The target is a glutaredoxin-related protein from an unclassified virus of the Caudoviricetes, and the sequence used here may be one domain of it.

Target sequence: MFKIYGRNGCSSCVQAKALLESKGIPLEYLSIGKDYDLQKFMSFNPSHKTFPLITRVVEGVEKYVGGLTELKEILK

The site combines helices and loops, and the binder facing it is a 119-residue nanobody.

Starting nanobody: EVQLQESGGGLVQAGGSLRLSCAASGRSISDSPVGWFRQAPGKEREFVAEISGSGDRTYYADSVKGRFTISRDNAKNTVYLQMNSLKPEDTAVYYCAAVSYDPRNILYWGQGTQVTVSS

The predicted pose of the binder on its target:
Amino acid sequence: MFKIYGRNGCSSCVQAKALLESKGIPLEYLSIGKDYDLQKFMSFNPSHKTFPLITRVVEGVEKYVGGLTELKEILK
Amino acid sequence: EVQLQESGGGLVQAGGSLRLSCAASGRSISDSPVGWFRQAPGKEREFVAEISGSGDRTYYADSVKGRFTISRDNAKNTVYLQMNSLKPEDTAVYYCAAVSYDPRNILYWGQGTQVTVSS
């Protein structure tokens, strides 16, 4: 399962969601300020400065993936 | 596009106080979460404090709770960090970060302001 840490009005976030949905992959979509905060966003990779920030949950462990580009690469 | 500018840093004695400002220009940040982060030499940037867009929710790192207060003045498009009971361990460059709801899909950062606390 993937988690998409996005924001309102983020086109790349919508693309990431659509990509996972098109492949039938389970996902959770989260909006900053509503579902999570800056502290959470920065906790994964302090160098990550773009939306979305994407993680993968495996056996209850959440691991950093990257942004839309990195998601596309792992799904190829 | 948003530009963020921190100010209010400087040299202060342990036990003293400083107030940092994060002024935004270009777009309003009044509906946006804003956070303060700091980076000491040789360390990773760490979370300090965050305020919600409305200002009704605030969050603090354990190391600063009870000493630091984050606030915002949306009419001035500015977020503040009041730092009391300062310790040498608080010495760092302090950065503000803000979300903006523009097409760039990025988290905006200021250039930073140096805070130095002497014993």

Numbering runs sequentially along each chain, with no antibody scheme. The target offers a hydrophobic patch of I32, L38, F41, M42 and F51, bordered by acidic D37 and by a loop carrying R7, N8 and C10. The nanobody meets it with CDR3, parts of CDR1 and CDR2, and the framework aromatics F37, F47 and W109.

All structures and outcomes here are computed from predicted complexes, and none is measured. Each design makes substitutions in the template, meaning the best nanobody so far.

We begin with E50D and Y101R. In CDR2, E50 lies against target D37 and L38 and hydrogen-bonds to the backbone of L38 and Q39. In CDR3, Y101 rests on target R7 and N8. Does the pair reduce affinity?

Prediction: Yes, affinity seems to decrease, so the template stays. The new pose is uncertain. Shorter aspartate may miss the backbone, or arginine may repel target R7.

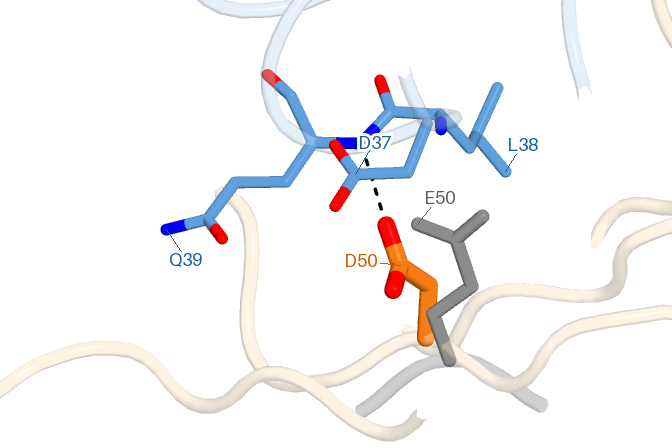
E50D beside target D37, L38 and Q39, with the old side chain gray, the new one orange and target residues blue. The close-ups each come from a single predicted structure, whose polar contacts are dashed; the description keeps to bonds found in a majority of the models.

Now take E50S and Y101M, replacing the same partners of target L38 and R7. Relative to the template, is this a tighter or a looser binder?

Prediction: Looser. No reliable contacts emerge. Serine removes a negative charge beside target D37, but lost reach or the missing tyrosine ring may outweigh that relief.

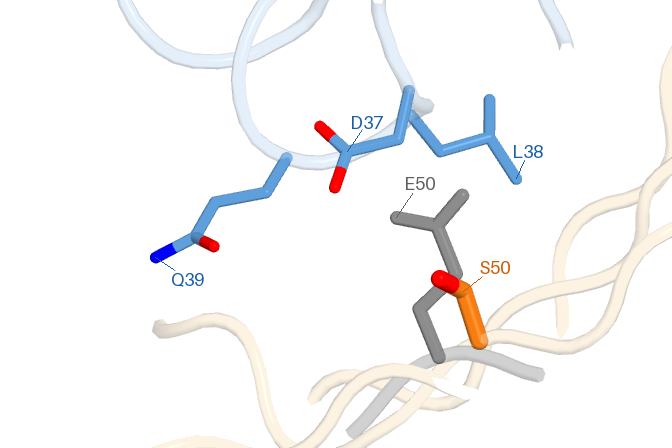
E50S beside target D37, L38 and Q39.

Consider I106Y with L107G, both in CDR3. I106 grazes target K49, T50 and F51, while L107 nestles against target L38 and F41 and shares a backbone hydrogen bond with K49. In which direction does the pair push binding?

Prediction: Steeply downward. The placement is unresolved, but glycine would remove hydrophobic packing and loosen the loop, and tyrosine might crowd it.

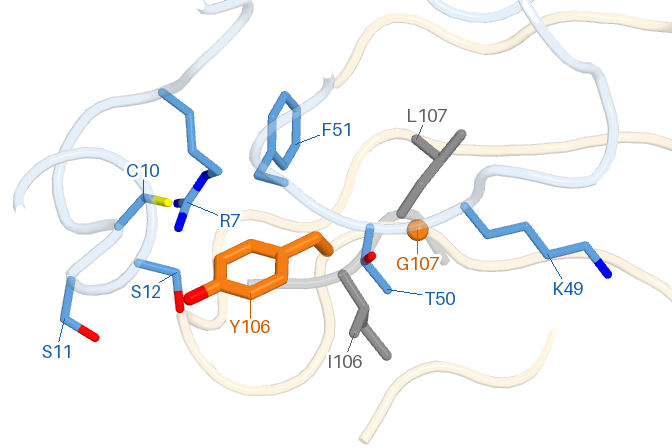
L107G and I106Y with target R7, K49, T50 and F51.

L107Y alone puts an aromatic ring where leucine meets target L38 and F41. Does it give better affinity than the template has?

Prediction: No, far poorer affinity. Although no dependable pose results, this loss belongs to one position. The space probably suits a branched leucine better than a long, polar-tipped ring.

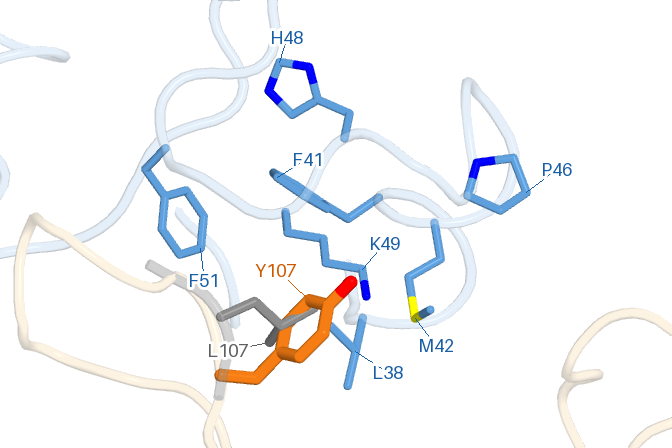
L107Y among target L38, F41, M42 and K49.

E50L and Y101G replace the carboxylate near target D37 and the ring on target R7 and N8. Is binding enhanced?

Prediction: No, greatly diminished. The geometry is in doubt, but leucine's side chain cannot accept hydrogen bonds, and glycine has no side chain to pack.

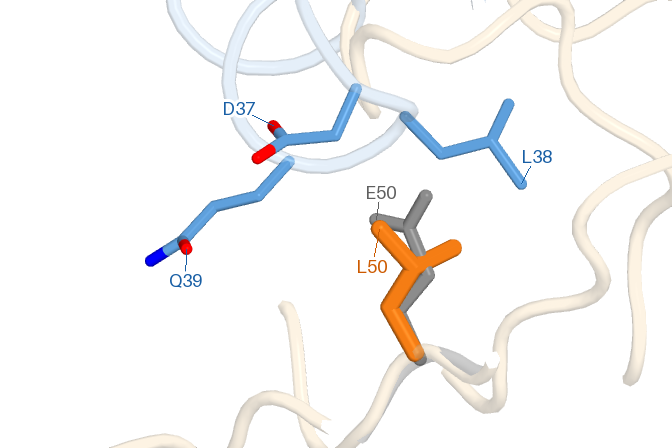
E50L, laid onto the template's pose, near target D37, L38 and Q39.

Next come E50Y and L107N, changing two residues that both touch target L38. Do they reduce affinity?

Prediction: Yes, affinity seems to fall sharply. The nanobody has no clear position. Asparagine may be too polar for the patch, and tyrosine too bulky for glutamate's place.

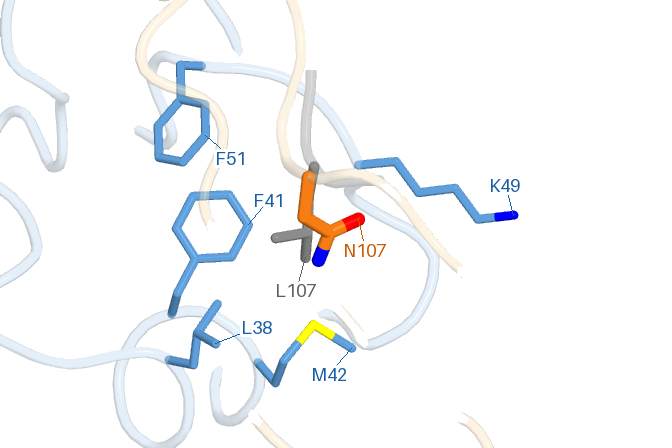
L107N, overlaid on the template's pose, near target L38, F41 and M42.

Try Y59R with N105Y. Y59, in CDR2, brushes target D37. N105, in CDR3, hydrogen-bonds to target R7, touches C10 and pairs its backbone with that of F51. Is this design tighter or looser than the template?

Prediction: Much looser. Its contacts cannot be trusted. Tyrosine may overfill a small polar site, though the arginine could also contribute.

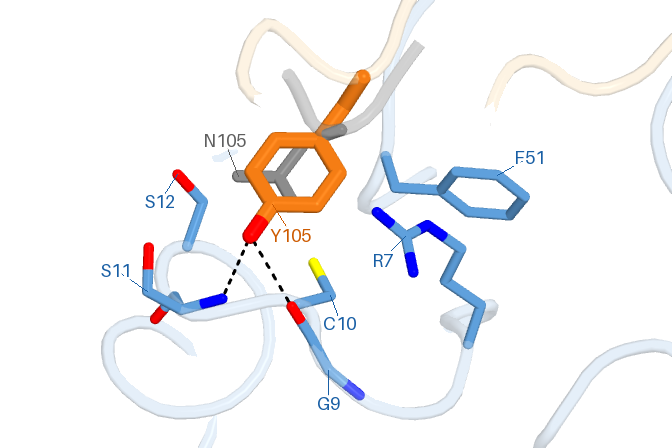
N105Y beside target R7, C10 and F51.

P103E replaces a CDR3 proline that only skims target R7. In which direction does it push binding?

Prediction: Upward, and this design becomes the template. Glutamate also only skims R7, so direct contact does not explain the gain. Longer-range charge attraction or a freer loop backbone might.

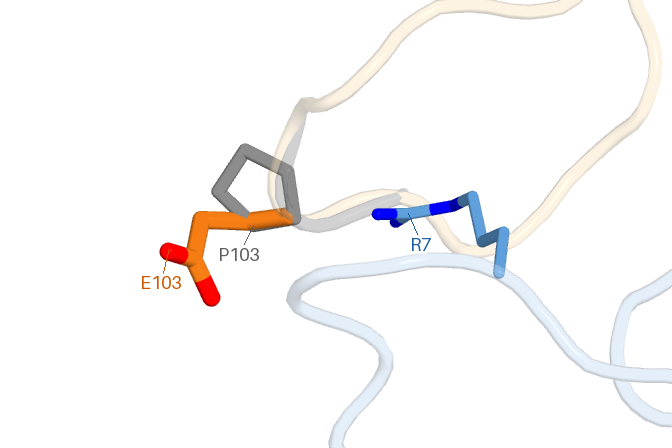
P103E beside target R7.

With E103 in place, consider E50W and V99M. E50 still holds the backbone of target L38 and Q39, and V99, in CDR3, sits against target I32 and L38. Does the pair give better affinity?

Prediction: No, much poorer affinity. No convincing arrangement appears. Both side chains grow, so crowding around target L38 is plausible.

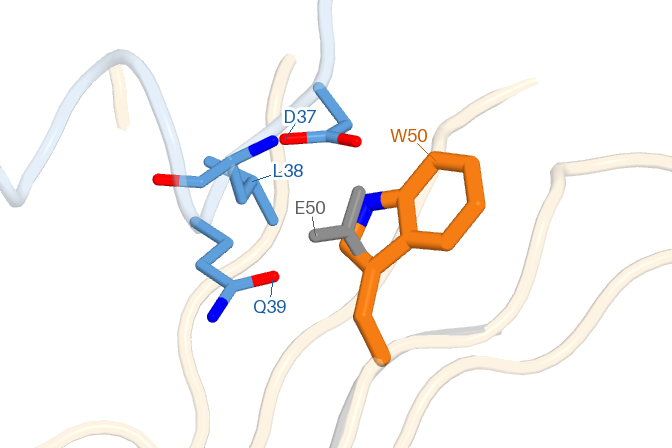
E50W, placed on the template's pose, near target D37, L38 and Q39.

N105R replaces an asparagine that, in this template, hydrogen-bonds to target S11 and S12 as well as R7. Is binding enhanced?

Prediction: No, strongly diminished. The pose is unsettled, but a long, positive side chain probably fits poorly in this small site beside the target's own arginine.

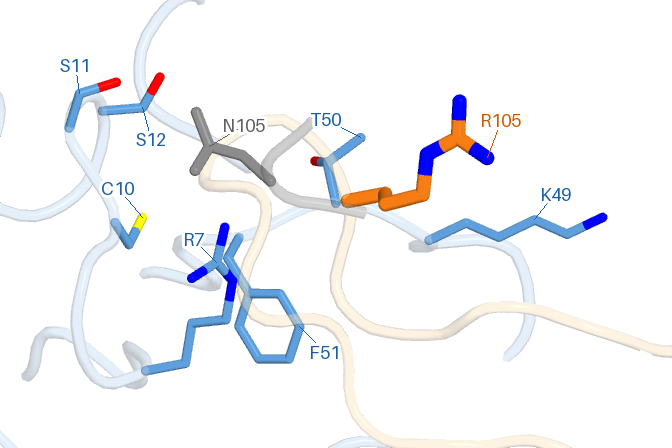
N105R, laid onto the template's pose, near target R7, S11 and S12.

I106L moves one branch of a side chain lightly touching target K49, T50 and F51. Does it reduce affinity?

Prediction: Yes, affinity seems to decrease. Leucine keeps the same faint contacts, which leaves the loss unexplained. Isoleucine's branching near the backbone may help shape CDR3.

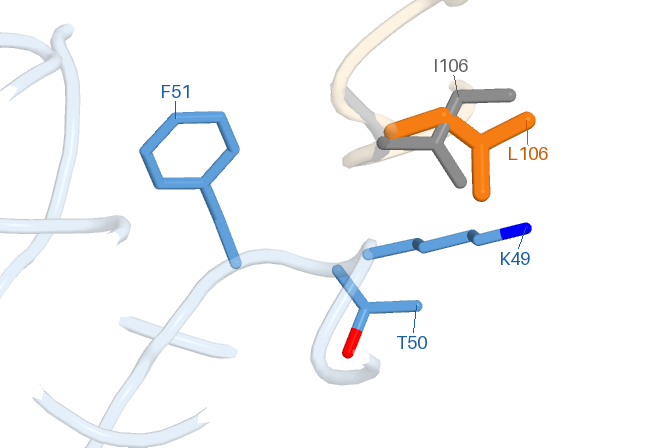
I106L beside target K49, T50 and F51.

V99T trades a methyl for a hydroxyl where valine meets target I32 and L38. Is this a tighter or a looser binder than the template?

Prediction: Far looser. Threonine lies against target F51 instead. Binder P33 gains contact with target I32, and binder F37 with target L38, but binder N105 loses its hydrogen bonds to target S11 and S12. Polarity in the hydrophobic patch may shift the whole loop.

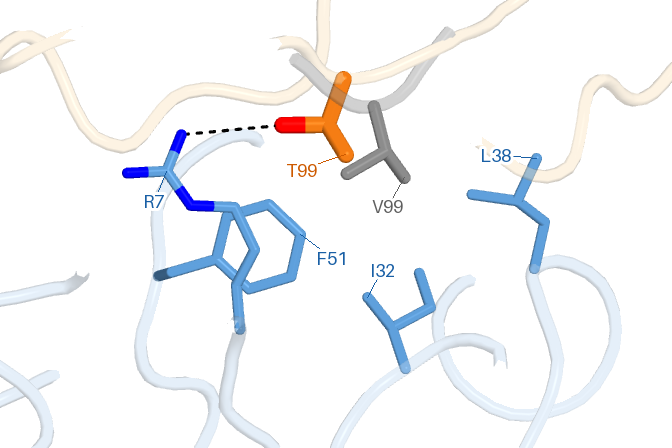
V99T among target I32, L38 and F51.

Now pair D102N with L107F. D102, in CDR3, hydrogen-bonds through its backbone to target R7, and L107 leans on target L38 and F41. Which way does binding move?

Prediction: Far downward. No firm pose is found. Phenylalanine may be too bulky, as tyrosine seems to be, and the lost negative charge may matter too.

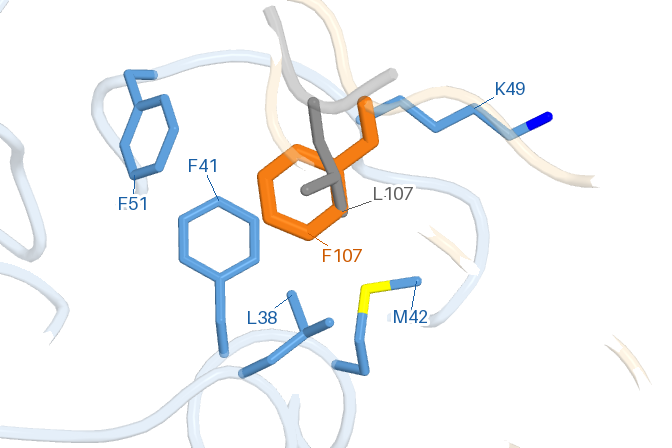
L107F among target L38, F41 and F51.

Y101H and D102E alter the ring on target R7 and N8 and its neighbor, whose backbone bonds to R7. Do they improve on the template's affinity?

Prediction: No, affinity is much poorer. The new contacts are uncertain. Since the negative charge survives, the smaller ring or the longer acid may be responsible.

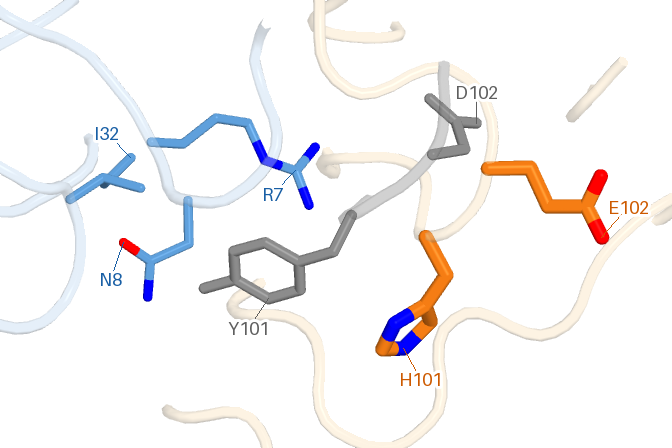
Y101H and D102E near target R7, N8 and I32.

Take Y59I with N105D. Y59 makes glancing contact with target D37, while N105 hydrogen-bonds to target R7, S11 and S12. Is binding enhanced?

Prediction: Yes, enhanced, and both substitutions enter the template. D105 forms a salt bridge with target R7, keeps the contacts with C10, both serines and F51, and adds a hydrogen bond to the S12 backbone. I59 settles against target D37, and target L38 gains binder F37 as a partner while losing binder P33. Aspartate plausibly helps by adding complementary charge in asparagine's shape, though neither substitution is tested alone.

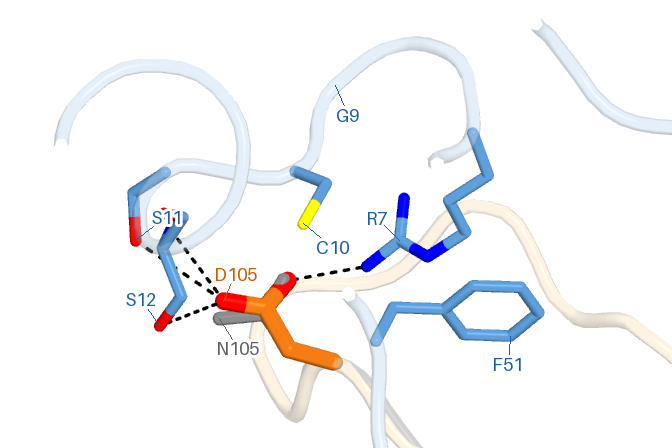
N105D beside target R7, C10, S11 and S12.

E50K and D105A replace the acid bonded to the backbone of target L38 and Q39 and the acid bridging to target R7. Do they reduce affinity?

Prediction: Yes, affinity seems to drop steeply. The complex has no dependable geometry. Lysine might attract target D37, but losing both sets of carboxylate hydrogen bonds probably costs more.

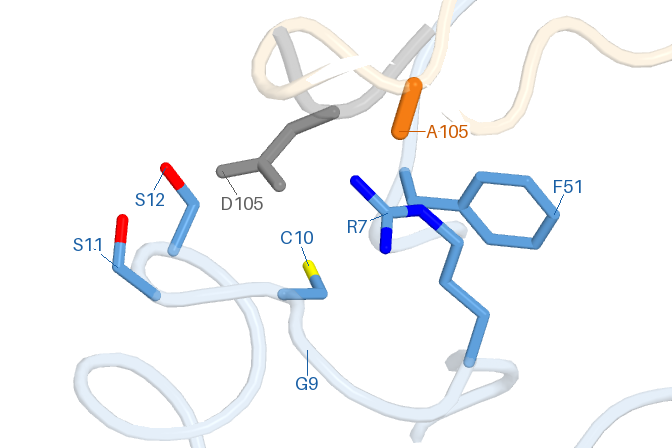
D105A beside target R7, C10, S11 and S12.

D102N and D105N turn two partners of target R7 into amides, the first bonded through its backbone, the second through a salt bridge. Is this design tighter or looser than the template?

Prediction: Much looser. Hydrogen bonds to target R7 persist, but the salt bridge and the bond to the S12 backbone disappear. Target L38 regains binder P33 and loses binder V99. Negative charge near R7 appears valuable, although the two positions' shares cannot be separated.

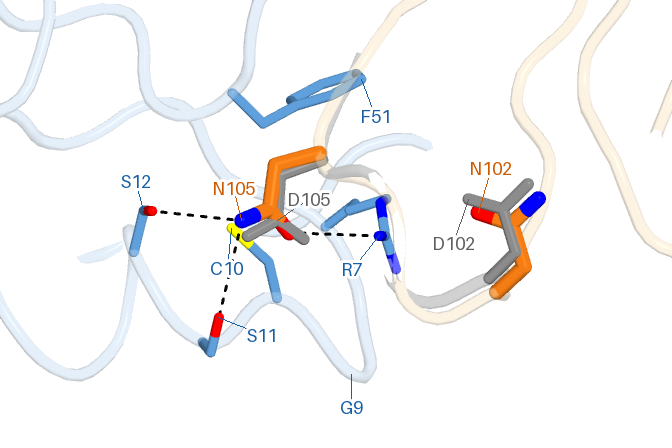
D105N and D102N near target R7, S11 and S12.

The best design therefore carries Y59I, P103E and N105D. It is predicted to bind far better than the starting nanobody, with moderate confidence in the modelled interface.

Final nanobody: EVQLQESGGGLVQAGGSLRLSCAASGRSISDSPVGWFRQAPGKEREFVAEISGSGDRTIYADSVKGRFTISRDNAKNTVYLQMNSLKPEDTAVYYCAAVSYDERDILYWGQGTQVTVSS

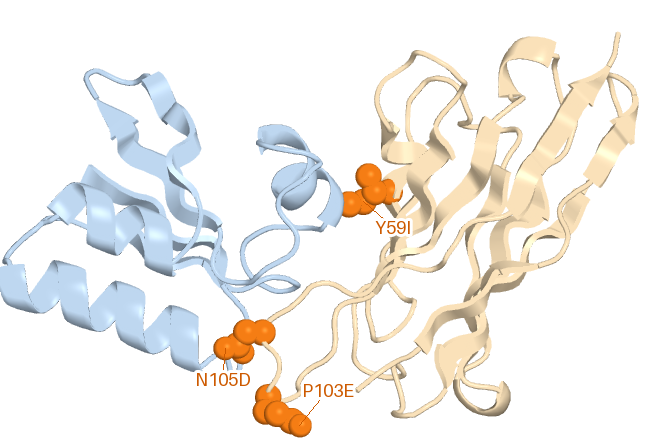
The final complex, with the target pale blue, the binder pale orange and the side chains changed by Y59I, P103E and N105D as orange spheres.

So what does this target want from a binder? Near target R7, the predictions favor an acidic CDR3. That means a compact aspartate at binder position 105, reaching target R7, S11 and S12, together with glutamate at 103, the only substitution that helps when made alone. They also favor keeping binder Y101 and D102, though these change only in paired substitutions.

Over the hydrophobic patch, the predictions favor aliphatic side chains that fit closely: binder V99 against target I32 and L38, binder L107 against target L38 and F41, and isoleucine at binder position 106. The framework aromatics F37, F47 and W109 add packing but are never varied. Beside target D37, binder I59 is compatible with the best result, and E50 is worth keeping despite the like charge, probably because it reaches the target backbone. Every design replacing it fares worse, although each also carries a second substitution.

The predictions argue against a hydroxyl at binder position 99, aromatic rings at 107, bulk or positive charge at 105, and neutralizing the acids that face target R7.